Target, the killer suppression protein HigA from Actinomycetes: MEFGFGRERDAALFNDPRRLRQKYGPRCAEKIEARLAQINAAANLDILCQLPQARCHQLVADRSEQFSLDLEHPLRLIVQVADNPVPRLDDGGIDRSRVQRLIFIEIANTH

Starting nanobody (VHH): EVQLVESGGGLVQPGGSLRLSCAASGFTVDDAYLRWVRQAPGKGLEWVSEIIGDRGFIKYPDSVKGRFTISRDNAKNTLYLQMNSLRPEDTAVYYCAKRREGHIGGGLDYRGQGTLVTVSS

The site combined a charged HigA segment around Arg7 and Glu8, a strand surface bearing Ile78, Ile103 and Ile105, and a loop carrying Asp62, Arg63 and Glu65. Numbering runs sequentially along each chain, without an antibody scheme. All structures and binding effects here were computed, and would need experiments to confirm them. Each design was compared with the parent sequence, the best one up to that point.

The first design put asparagine in place of binder Tyr33 and serine in place of Glu101, and was predicted to bind far worse. Tyr33, in CDR1, had rested against target Arg7 and Ile105 and hydrogen-bonded to the strand backbone. Glu101, in CDR3, had formed a salt bridge with the same arginine. No reliable pose emerged, so weakened contact with Arg7 was only a possible cause.

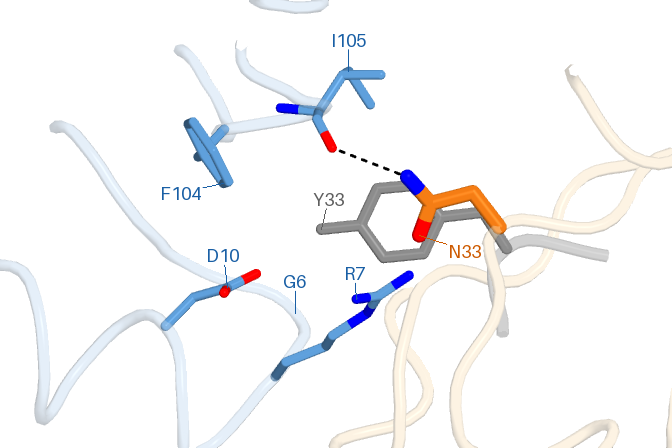
Asparagine in place of Tyr33 near target Arg7 and Ile105, with the old side chain gray, the new orange and target residues blue. In every panel, a dashed line is a polar contact in that particular model; some don't hold up in repeat predictions, and the text doesn't count them.

Aspartate in place of Tyr33, with arginine in place of CDR2 Lys59, left predicted binding about unchanged. Asp33 formed a salt bridge with target Arg7 while binder Glu101 lost its own, and Arg59 preserved the pairing with target Glu65. The new contacts may have roughly offset those given up. The starting sequence remained the parent.

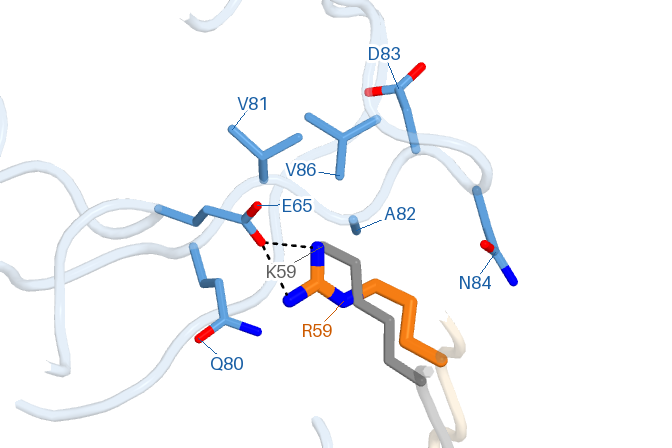
Arginine in place of Lys59, near target Glu65, Val81 and Asn84.

With isoleucine in place of Arg55 and leucine in place of Arg99, the nanobody was predicted to bind better. In CDR2, Ile55 gave up a salt bridge to target Glu8 but kept the backbone hydrogen bond to Gly6 and lay along HigA from Phe5 to Glu8. In CDR3, Leu99 lost polar links to target Gln66 and Glu106 but settled against target Arg63, where arginine had brought two positive charges together. Broader packing, relief of repulsion or both could explain the gain. Both substitutions were carried forward.

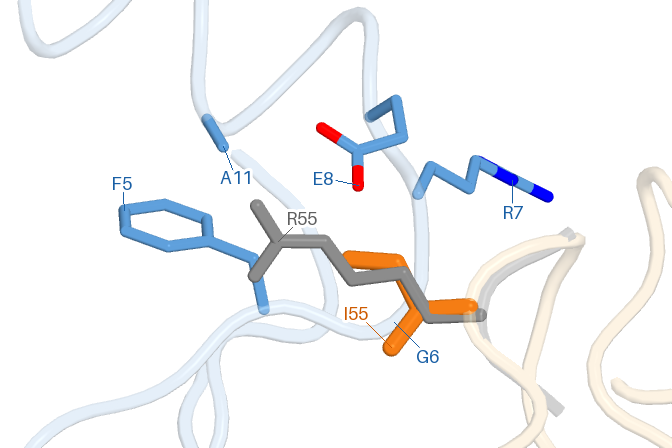
Isoleucine in place of Arg55, beside target Phe5 through Glu8.

Aspartates in place of both Leu99 and Glu101 were computed to be strongly unfavorable. The parent residues had contacted target Arg63 and Arg7 respectively, and the variant could not be placed with confidence. Added negative charge near target Glu106 may have contributed.

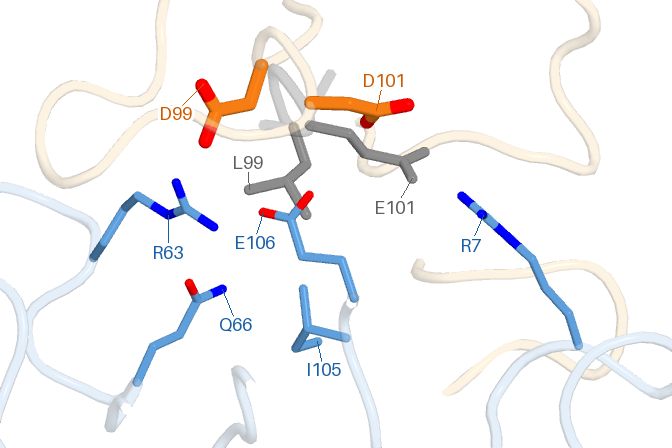
Aspartates in place of Leu99 and Glu101, near target Arg7, Arg63 and Glu106.

Glycine in place of CDR1 Ala32 and leucine in place of CDR2 Ile52 were together computed to be favorable. Position 32 still only grazed target Arg7, and Leu52 met target Ile103 as isoleucine had, so the contacts did not explain the gain. This design became the parent sequence.

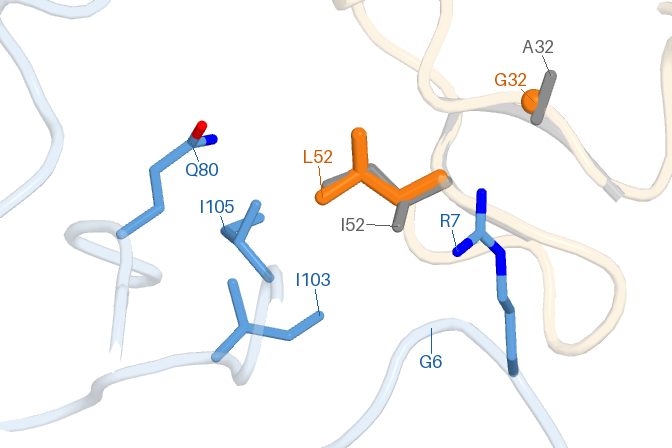
Leucine in place of Ile52 and glycine in place of Ala32, near target Ile103 and Arg7.

A design with tryptophan in place of Asp54 and threonine in place of Ile104 was predicted to bind much worse. Asp54, in CDR2, had hydrogen-bonded to the backbone of target Gly6 and Glu8, while Ile104, in CDR3, had covered target Leu59, Ile78 and Ala108. The smaller, more polar threonine might suit that hydrophobic patch poorly, though there was no dependable pose to show it.

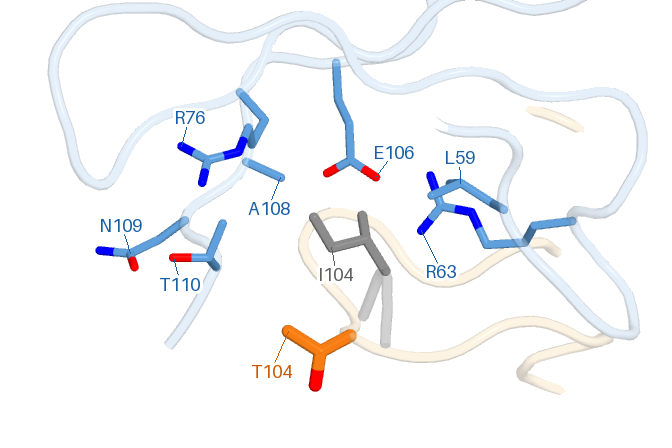
Threonine in place of Ile104, overlaid on the parent pose near target Leu59 and Ala108.

Aspartate in place of Tyr33, this time with tyrosine in place of Glu101, was computed to be highly unfavorable. Both parent residues had engaged target Arg7, and the new binding geometry was uncertain. The earlier tolerance of Asp33 cast suspicion on Tyr101 or the combination, although the surrounding sequence also differed.

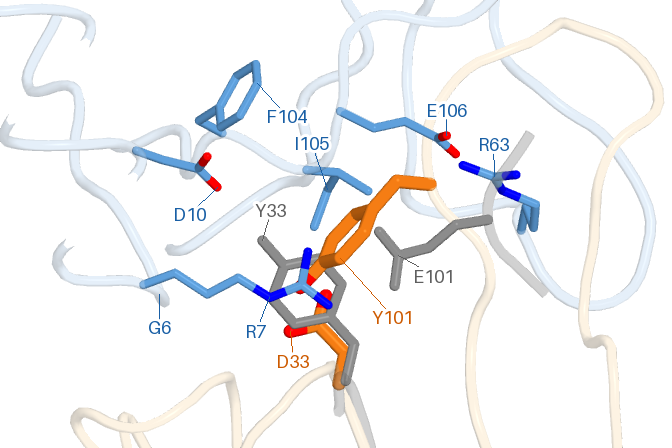
Aspartate in place of Tyr33 and tyrosine in place of Glu101, overlaid on the parent pose near target Arg7 and Glu106.

Predicted binding was far worse with histidine in place of Gly53 and asparagine in place of Asp54. In the parent, Gly53 had skimmed target Gly6 and Arg7, next to the backbone bonds made by binder Asp54. This stretch of CDR2 may lack room for a side chain at 53, but the variant gave no trustworthy structure.

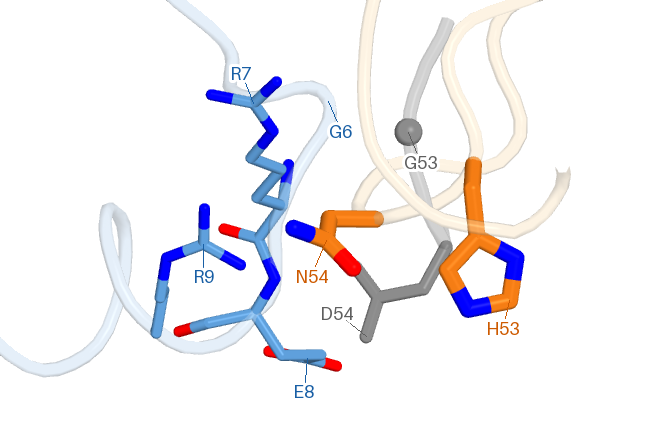
Histidine in place of Gly53 and asparagine in place of Asp54, overlaid on the parent pose beside target Gly6 through Arg9.

Valine in place of Tyr33 and phenylalanine in place of CDR3 Asp109 gave a design predicted to bind much worse. Val33 still touched target Ile105 but lost the contact with Arg7 and the hydrogen bond, consistent with a short side chain lacking a hydroxyl. Phe109 lay against target Asp62 without the former backbone hydrogen bond. Removing the like-charge pairing there apparently did not compensate.

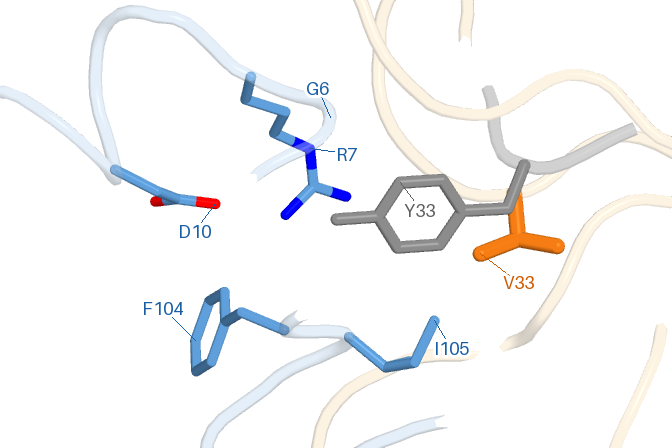
Valine in place of Tyr33, near target Arg7 and Ile105.

Asparagine in place of Ile55, with arginine back in place of Leu99, was computed to be very unfavorable. Asn55 hydrogen-bonded to the target backbone, but its packing shrank to Gly6 alone, and Arg99 again put positive charge beside target Arg63. This fitted a preference for nonpolar residues at these positions without separating their effects.

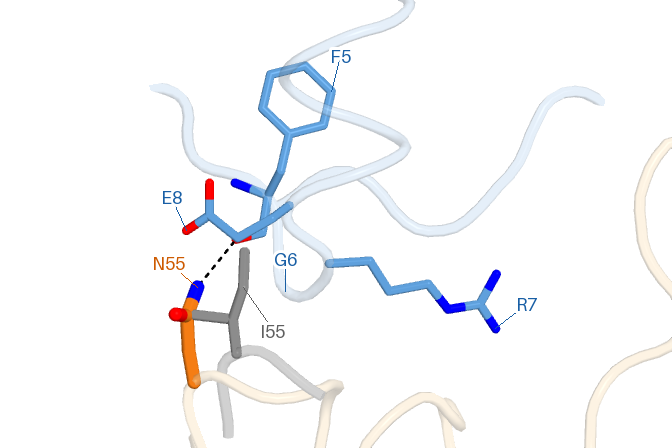
Asparagine in place of Ile55, beside target Phe5 through Glu8.

The design carrying serine in place of Gly53 and tryptophan in place of Phe57 was predicted to bind far worse. Phe57, in CDR2, had sat against target Ala82 and Ile103. Both substitutions added bulk, making crowding plausible, although the complex could not be modelled reliably.

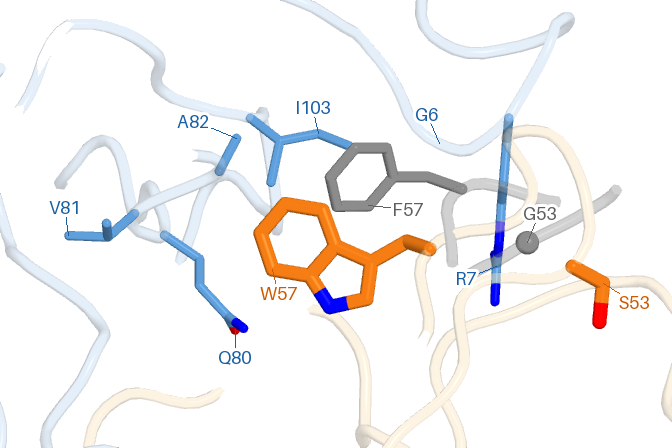
Serine in place of Gly53 and tryptophan in place of Phe57, near target Gly6, Ala82 and Ile103.

In CDR3, tyrosine in place of Leu99 and leucine in place of Gly102 were computed to be strongly unfavorable. Tyr99 traded contact with target Arg63 for hydrogen bonds to Gln66 and Gln80 and packing against Ile105. Leu102 made little contact and lacked glycine's backbone hydrogen bond to target Glu106, perhaps because that bond depended on glycine's flexibility.

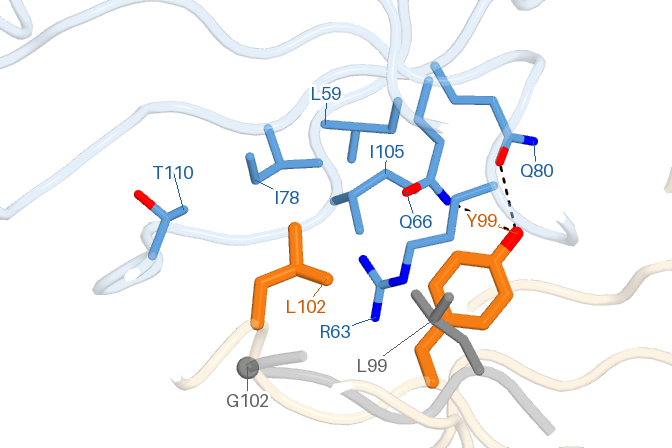
Tyrosine in place of Leu99 and leucine in place of Gly102, near target Arg63, Gln66 and Gln80.

With glutamine in place of Arg35 and valine in place of Ile58, binding was predicted to be much worse. Arg35, in CDR1, had bonded to the backbone of target Asp62 and paired with target Glu65, whereas the shorter, neutral glutamine held no stable contact. Position 58, in CDR2, only brushed target Asn84 either way, making loss of the arginine the likelier cause.

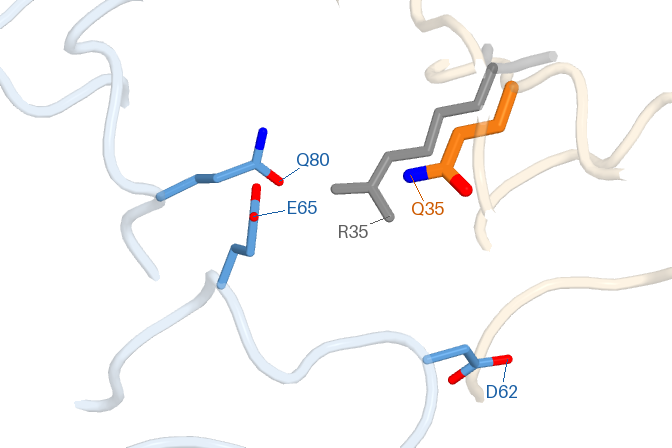
Glutamine in place of Arg35, near target Asp62, Glu65 and Gln80.

Asparagine in place of Gly53 together with phenylalanine in place of Lys59 was computed to be highly unfavorable. Lys59 had supplied a salt bridge to target Glu65 and a hydrogen bond to the backbone of target Val81, neither of which a phenyl ring can make. With no credible pose, that loss could not be separated from the effect of replacing glycine.

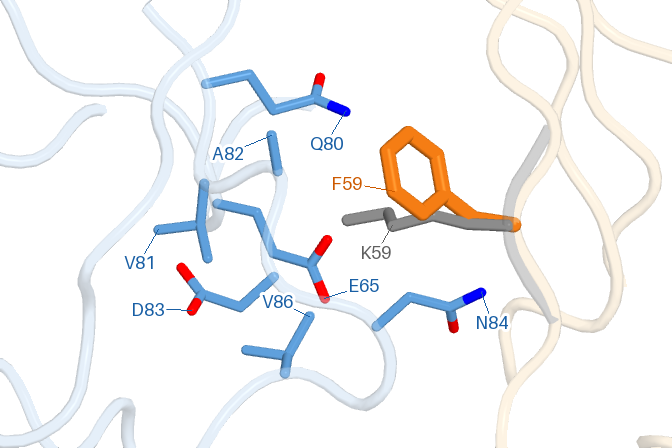
Phenylalanine in place of Lys59, overlaid on the parent pose near target Glu65 and Val81.

Tryptophan in place of Leu99 and glutamate in place of Ile104 led to far worse predicted binding. The pair introduced a large ring where leucine had met target Arg63, and a charge where isoleucine had covered target Leu59 and Ile78. Burying that charge would probably be costly, but the bound arrangement remained unresolved.

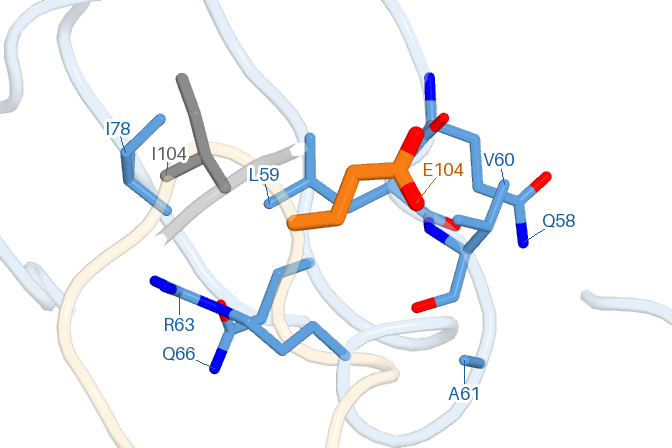
Glutamate in place of Ile104, overlaid on the parent pose near target Leu59, Arg63 and Ile78.

A design with histidine in place of Leu99 and leucine in place of Ile104 was predicted to bind worse. His99 kept contact with target Arg63, reached Ile105 and hydrogen-bonded to Glu106. Leu104 stayed on target Ile78 and Ala108 but exchanged Leu59 for Arg76 and Thr110. Keeping position 104 hydrophobic may explain why the penalty was milder than in the threonine and glutamate designs.

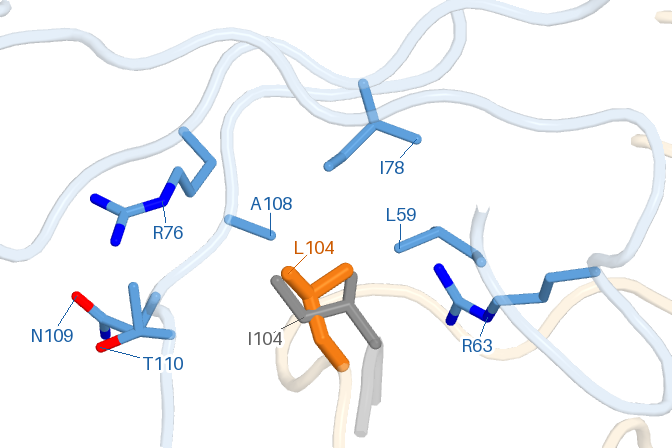
Leucine in place of Ile104, near target Leu59, Arg76, Ile78 and Thr110.

The best design overall carried Gly32, Leu52, Ile55 and Leu99. It was predicted to bind far better than the starting nanobody, with a confidently modelled interface.

Final sequence: EVQLVESGGGLVQPGGSLRLSCAASGFTVDDGYLRWVRQAPGKGLEWVSEILGDIGFIKYPDSVKGRFTISRDNAKNTLYLQMNSLRPEDTAVYYCAKLREGHIGGGLDYRGQGTLVTVSS

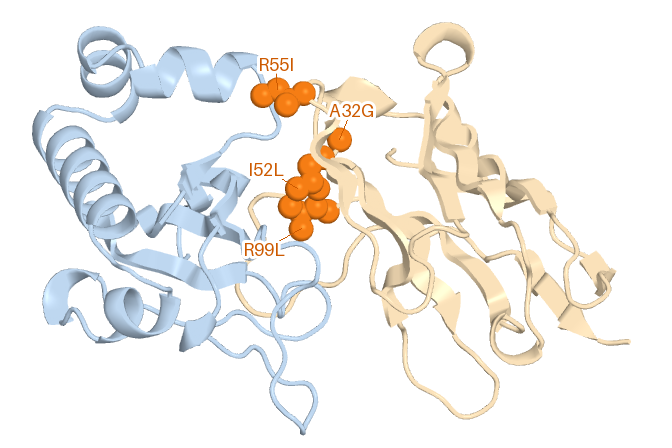
The final complex, with HigA pale blue, the nanobody pale orange and side chains that differ from the start as orange spheres.

The predictions favored a binder that combined moderately sized nonpolar side chains with well-placed charges. Binder Ile55 lay along target Phe5 to Glu8, Leu52 and Phe57 covered target Ile103, Leu99 met target Arg63, and Ile104 sat on target Leu59, Ile78 and Ala108. Binder Tyr33 spanned target Arg7 and Ile105, although aspartate was tolerated there in one pairing. Acidic residues at binder positions 31 and 101 matched target Arg7, while basic ones at 35 and 59 matched target Glu65.

The predictions also favored keeping binder Gly53, Asp54 and Gly102, and avoiding charge or large rings at 99, polar residues at 104, and loss of the positive charges facing target Glu65. Because every design changed two residues at once, these single-position preferences remained inferences.